User: A phenylalanine on a loop of my target, the TfoX N-terminal domain-containing protein from Puniceispirillum, nestles against two helices of a 65-residue minibinder.

Target: MHDKGLAERLTELVGDMFEMEVTYMFGGFGYLMNGNICVAIWNDMLVIRVGVEAANALMNEPHVRPFDLTGRPMKGWMMVTHDGISEDKDLQRYVDLAVFFTGSLPPKVKTRTPRKPRSRTNNKDHD

Starting binder: MSENLRKIVFYIQLKYPEALGEKFYRKVEKMIKDEEFMKKFDEMEKNGASMEEMEDYVVEWLKKQ

Co-folded model of the target and the binder:
Amino acid sequence: MHDKGLAERLTELVGDMFEMEVTYMFGGFGYLMNGNICVAIWNDMLVIRVGVEAANALMNEPHVRPFDLTGRPMKGWMMVTHDGISEDKDLQRYVDLAVFFTGSLPPKVKTRTPRKPRSRTNNKDHD
Amino acid sequence: MSENLRKIVFYIQLKYPEALGEKFYRKVEKMIKDEEFMKKFDEMEKNGASMEEMEDYVVEWLKKQ
């Protein structure tokens, strides 16, 4: 039940990057970067993994808040409401923060390859 | 599926990397069709259980599958 328009906009931004794979979440949509969740969609809201420092810097921005759907905030994760990503420049900026952070994380090995056309295979795992 | 259950499942997928595959999807589909599970979950919600308590029940149930 995710916003398909937002999913298309995310794909335009990151879909051709060799590090990125689509992951279909139950009721949602997202991209893994080297096996780590980078960005996701809840309804019409963007979910981003940006790390604690960037999350703290974002705390006073309008339309941005900690990810806490269940009342348990996840440190370093933020949600951006629809109004905060109506312009492509804003969506690009939040996605860039997530890409920068998750690109710095150790890659994760998956037990199965997703069934989607691959742009590239990550052929190196340092762990 | 109730909004609280949707939130809990989405949260589990972000928190637990093993919840990102077809196996997990099938477990959730089985869960929402399970009459005993749904009755207990709805009862917890009606009786004012916290989101933490309901999440713990969901995780426990999924682990047994």

What are your answers based on?

Advisor: Every effect comes from a model's assessment of a predicted interface, so structures and outcomes alike are computed, not measured.

User: If the binder carries Arg6Glu/Lys7Arg, does binding get stronger?

Advisor: Yes, it is predicted to, and this becomes the working design. In helix 1, Glu6 gives up arginine's hydrogen bond to target Asn43 but keeps Trp42 and reaches Gly27. Arg7 adds a hydrogen bond to the target's Leu69 backbone. Either mutation could be responsible.

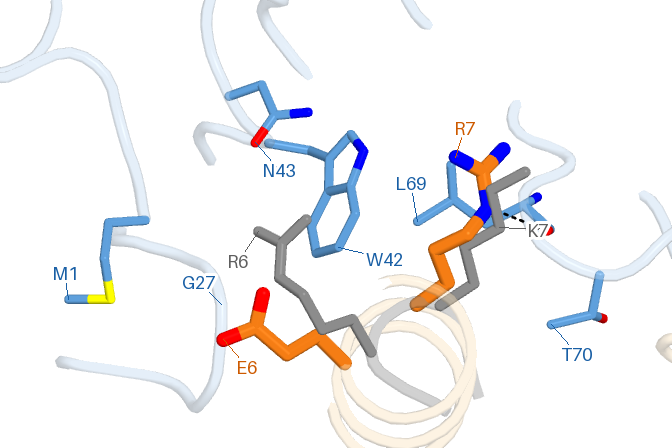
Arg6Glu/Lys7Arg near target Gly27, Trp42, Asn43 and Leu69, with old side chains gray, new ones orange and target residues blue. Each close-up shows one of several predicted models, with close polar atoms joined by dashes; only those that persist from model to model count as bonds in the text.

User: Rank Glu6Val/Leu14Ala against the working design: which binds more strongly?

Advisor: The working design, by a wide predicted margin. The variant cannot be placed reliably, so its contacts are unknown. Alanine probably underfills the hydrophobic pocket where binder Leu14 meets target Met25, Ile37, Phe67, Met74 and Trp77, though Val6 may also contribute.

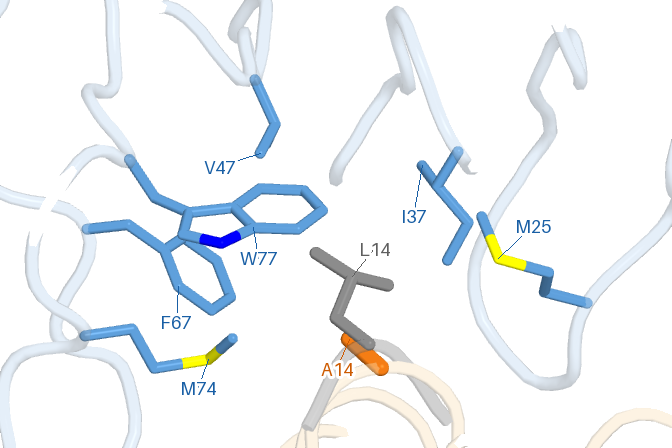
Leu14Ala, overlaid on the earlier pose, among target Met25, Ile37, Phe67 and Trp77.

User: How does Leu14Phe stack up?

Advisor: Roughly level in predicted binding, so leucine stays. The ring reaches further, to target Ala40 and Val47, while binder Phe10 loses target Ile41 and Val47. These changes may cancel.

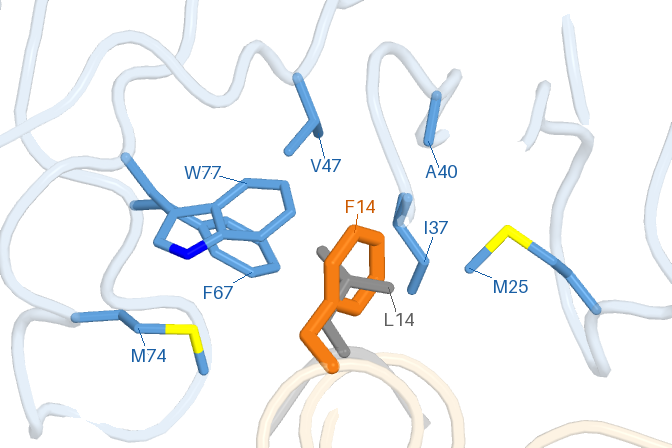
Leu14Phe among target Ala40, Val47, Phe67 and Trp77.

User: Should I expect Gln13Leu to boost binding?

Advisor: No, expect a decline. Gln13, in helix 1, lies against target Phe26 and hydrogen-bonds to its backbone. Leucine retains only target Met25, and letting go of Phe26 entirely at this position is the likely cost.

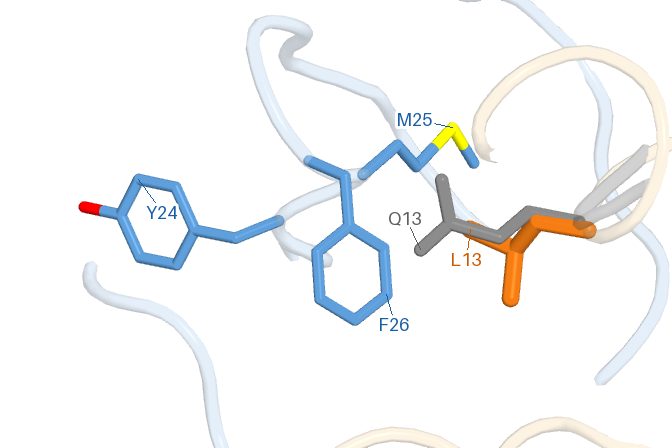
Gln13Leu beside target Tyr24, Met25 and Phe26.

User: How would Leu14Phe/Glu52Ala change engagement with the target?

Advisor: It strengthens modelled engagement, and both mutations carry forward. Ala52, in helix 4, still touches target Arg72 and gains a backbone-to-backbone hydrogen bond with Thr70. Binder Tyr11 also bonds to the target's Phe67 backbone. Since Phe14 alone is neutral, Ala52 seems to make the difference, perhaps by letting this target loop settle closer.

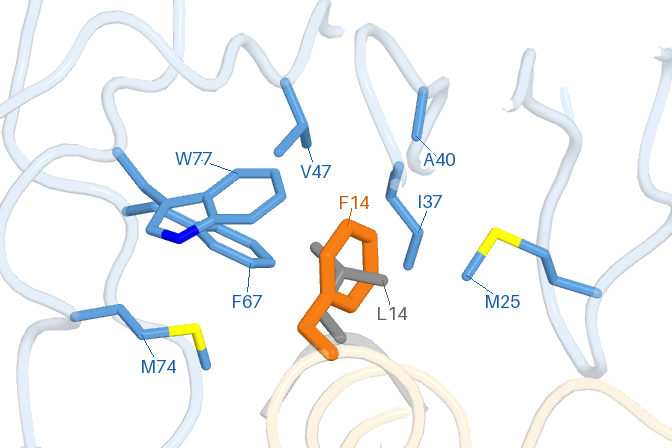
Leu14Phe with target Met25, Ile37, Phe67 and Met74.

User: Would Phe14Tyr count as affinity-maturing?

Advisor: No, it sharply erodes predicted affinity. Tyrosine loses target Met25 and Val47, and binder Glu6 comes away from target Gly27 and Trp42. Burying a hydroxyl is costly without a hydrogen-bond partner, which plausibly explains its poor fit in this greasy pocket.

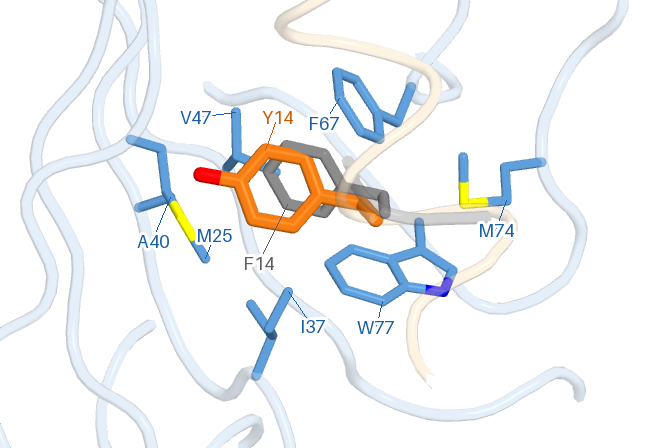
Phe14Tyr among target Met25, Ala40, Val47 and Trp77.

User: If the binder carries Ile8Val/Gln13Met, does it bind more tightly?

Advisor: No, computed binding stays about the same, and neither is kept. Binder position 8 only grazes target Thr70 either way. Met13 loses the hydrogen bond but, unlike leucine, stays against target Phe26, suggesting that packing can suffice.

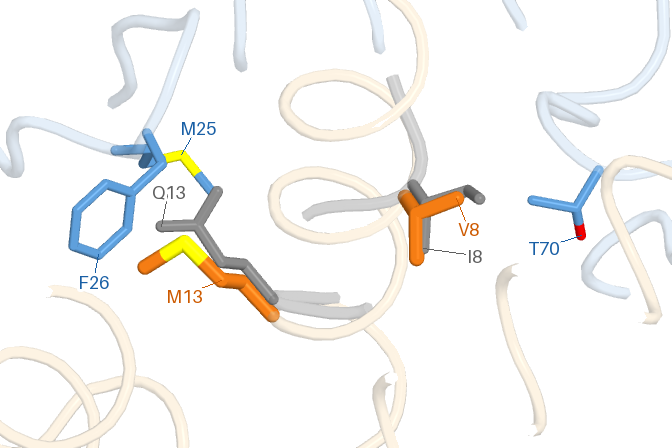
Ile8Val/Gln13Met with target Met25, Phe26 and Thr70.

User: Which ranks higher, Asp56Glu or the working design?

Advisor: The working design is predicted to bind more strongly. The longer acid in helix 4 keeps its salt bridge to target Arg72 and adds packing, but binder Glu55 loses its own bridge. Aspartate's shorter reach may let both acids share the arginine.

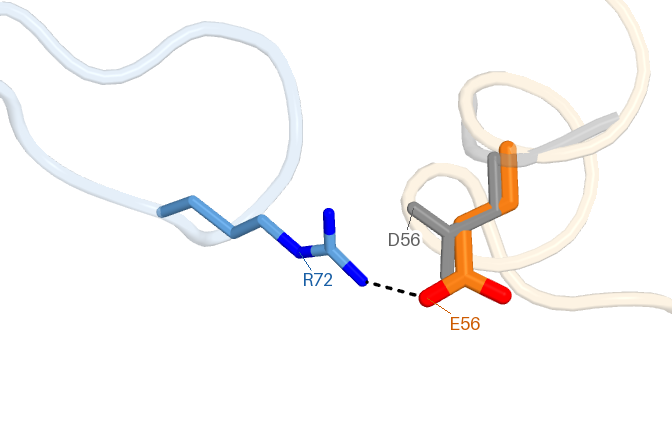
Asp56Glu beside target Arg72.

User: How does Tyr25Phe/Ala52Glu compare?

Advisor: It falls behind in predicted binding. Without its hydroxyl, binder position 25 in helix 2 cannot hydrogen-bond to the target backbone at Tyr24 and Met25. Restoring Glu52 also removes the backbone bond to target Thr70. This step cannot separate those losses.

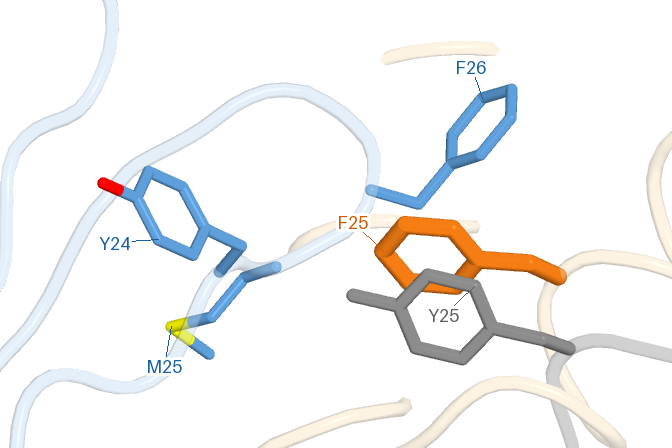
Tyr25Phe beside target Tyr24, Met25 and Phe26.

User: Should I expect a boost from Phe14Met?

Advisor: Yes, a boost is predicted, and Met14 joins the working design. It touches the same pocket residues as phenylalanine, so those contacts do not explain the gain. A flexible, nonpolar chain may simply fit more comfortably. Elsewhere, binder Glu6 picks up target Phe26, and binder Leu20 reaches target Met25.

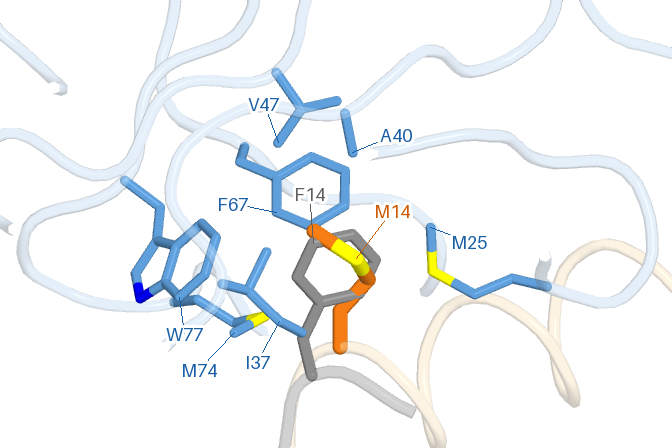
Phe14Met among target Met25, Ile37, Phe67 and Trp77.

User: What would Tyr11His/Met14Phe do to engagement?

Advisor: It greatly weakens modelled engagement. In helix 1, His11 hydrogen-bonds to target Thr70 but lacks tyrosine's bonds to the Phe67 and Arg72 backbone, perhaps because it is shorter. Phe14 also reverses the previous gain, so histidine cannot take all the blame.

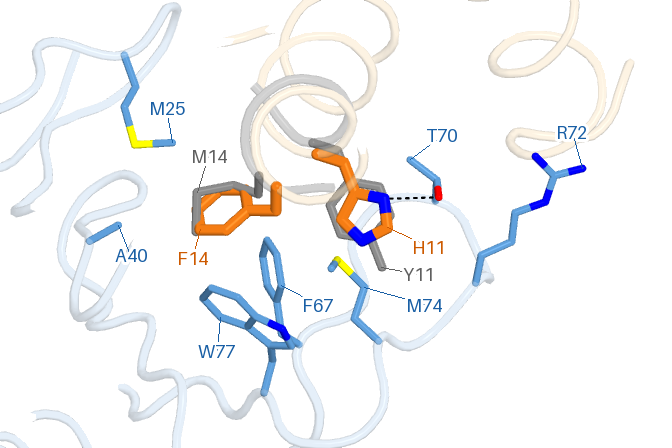
Tyr11His/Met14Phe with target Phe67, Thr70, Arg72 and Trp77.

User: Is Glu55Met an affinity-maturing mutation?

Advisor: No, predicted affinity drops steeply. Glu55, in helix 4, hydrogen-bonds to target Thr70 and forms a salt bridge with Arg72. Methionine touches both but supplies neither interaction, suggesting that this spot needs polar chemistry.

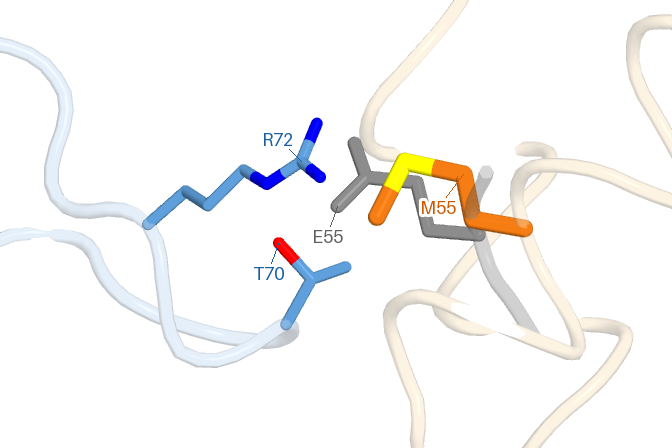
Glu55Met beside target Thr70 and Arg72.

User: With Glu22Gln/Tyr25Phe, would binding get stronger?

Advisor: No, it is expected to stay about the same, so neither is adopted. Helix 2 loses Glu22's salt bridge to target Arg112 and Tyr25's bond to the target's Tyr24 backbone. Binder Phe25 keeps target Phe26 and adds Pro117. Those polar links look dispensable, which points toward Ala52Glu in the earlier pairing.

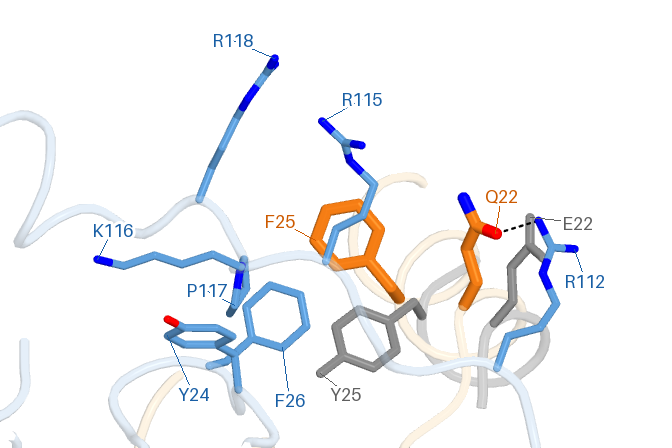
Glu22Gln/Tyr25Phe near target Tyr24, Phe26, Arg112 and Pro117.

User: Rank Leu20Lys against the working design: which is stronger?

Advisor: Neither; they look equivalent in the prediction, and leucine stays. This binder loop residue trades packing against target Met25 and Ile37 for a light brush with Leu32 and Gly35, so that packing appears to matter little.

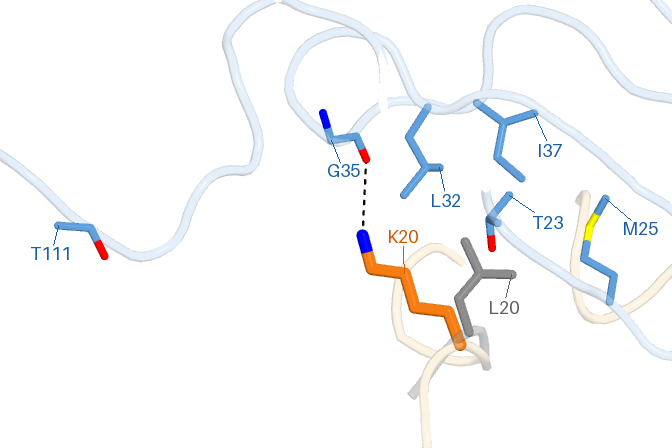
Leu20Lys near target Met25, Leu32, Gly35 and Ile37.

User: How does Phe10Ile/Gln13Asn stack up?

Advisor: Far behind in computed binding. Phe10, in helix 1, spans target Met25, Gly28, Trp42, Phe67 and Leu69, whereas isoleucine reaches only Trp42. Asn13 loses the bond to the target's Phe26 backbone. Both replacements may be too short, though their shares are unclear.

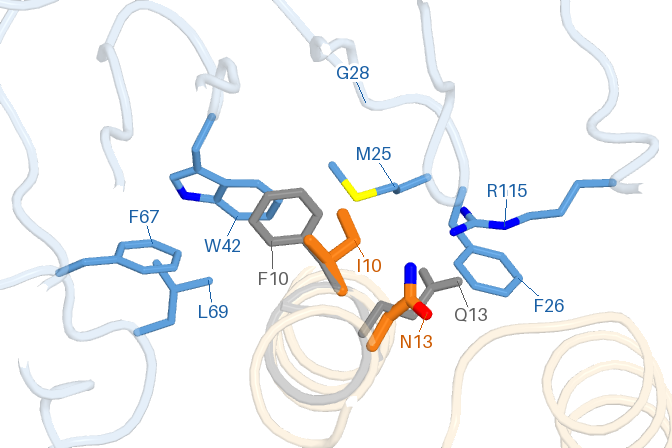
Phe10Ile/Gln13Asn with target Met25, Phe26, Trp42 and Phe67.

User: Is Leu20Ile/Asp56Lys likely to boost binding?

Advisor: No, expect a large decline. The binder shifts, Ile20 keeps target Ile37 but loses Met25, and Lys56 finds no stable partner. Replacing an acid with a positive charge near target Arg72 is the likelier cause, although it is not isolated here.

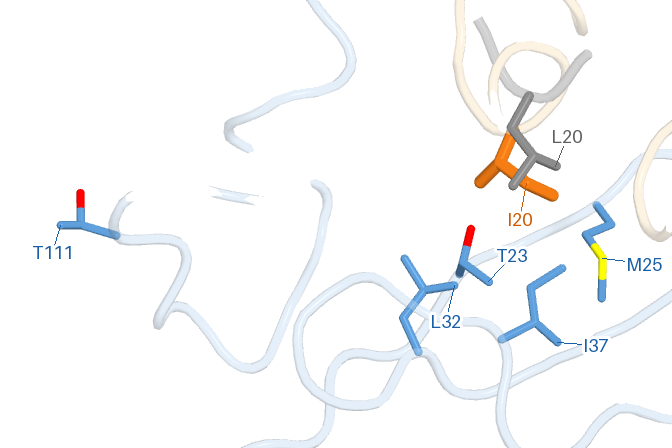
Leu20Ile near target Met25, Leu32 and Ile37.

User: How would Val9Asp/Tyr11Phe alter engagement?

Advisor: Predicted engagement weakens greatly. The binder changes position, and Phe11 keeps tyrosine's packing without its hydrogen bonds to the target backbone. Asp9, also in helix 1, puts a charge against the target's nonpolar Phe26. Either could be costly.

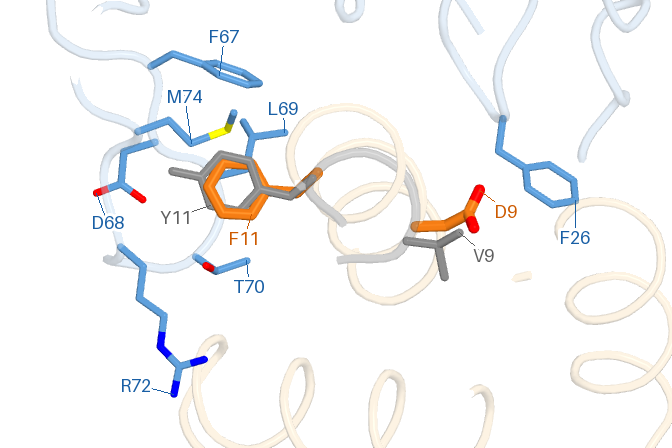
Val9Asp/Tyr11Phe with target Phe26, Phe67, Arg72 and Met74.

User: Would Glu6Asp/Val28Thr mature affinity?

Advisor: No, it erodes computed affinity. The shorter Asp6 loses target Gly27 and only skims Phe26 and Trp42. Thr28, in helix 2, still meets target Phe26 but brings a hydroxyl to a hydrophobic contact. Both may contribute.

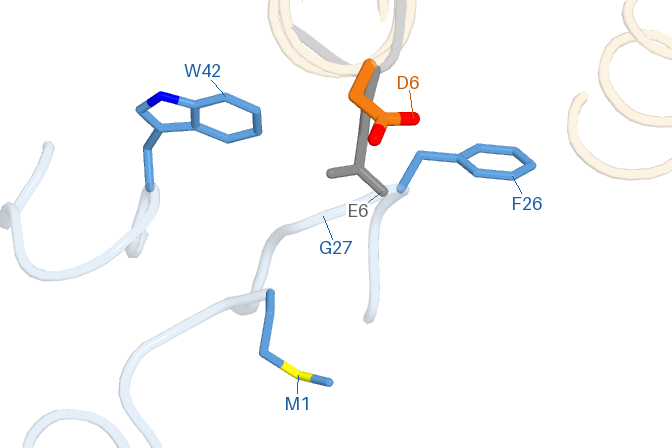
Glu6Asp near target Phe26, Gly27 and Trp42.

User: Which design comes out best overall?

Advisor: The one carrying Arg6Glu/Lys7Arg/Leu14Met/Glu52Ala, which is predicted to bind far better than the start and has a confidently modelled interface.

Its sequence: MSENLERIVFYIQMKYPEALGEKFYRKVEKMIKDEEFMKKFDEMEKNGASMAEMEDYVVEWLKKQ

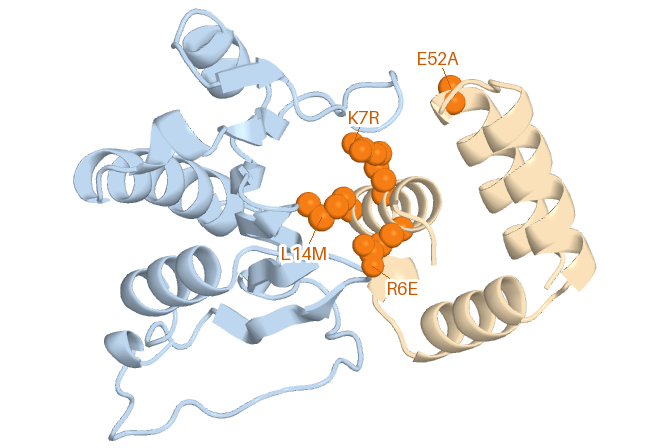
The whole final complex, with the target pale blue, the binder pale orange and side chains that differ from the start as orange spheres.

User: So what does this target want from a binder?

Advisor: The predictions favor a helix 1 that fills the hydrophobic site and bonds to the backbone around it. That means binder Phe10 for broad packing, Tyr11 for its ring and hydroxyl, and a sizeable nonpolar residue at 14, where methionine does best of those tried. Position 13 seems to need contact with target Phe26, and binder Glu6 and Arg7 are favored as a pair.

On helix 4, they favor a small Ala52 near target Thr70, with binder Glu55 and Asp56 sharing target Arg72. Binder positions 8, 20, 22 and 25 appear more tolerant.

They argue against tyrosine at binder position 14, leucine at 13, methionine at 55 and a longer acid at 56. Less certainly, because the mutations come in pairs, they disfavor shrinking positions 6, 10 or 14, replacing Tyr11, putting a positive charge at 56, and making Val9 or Val28 polar where they meet the target's Phe26.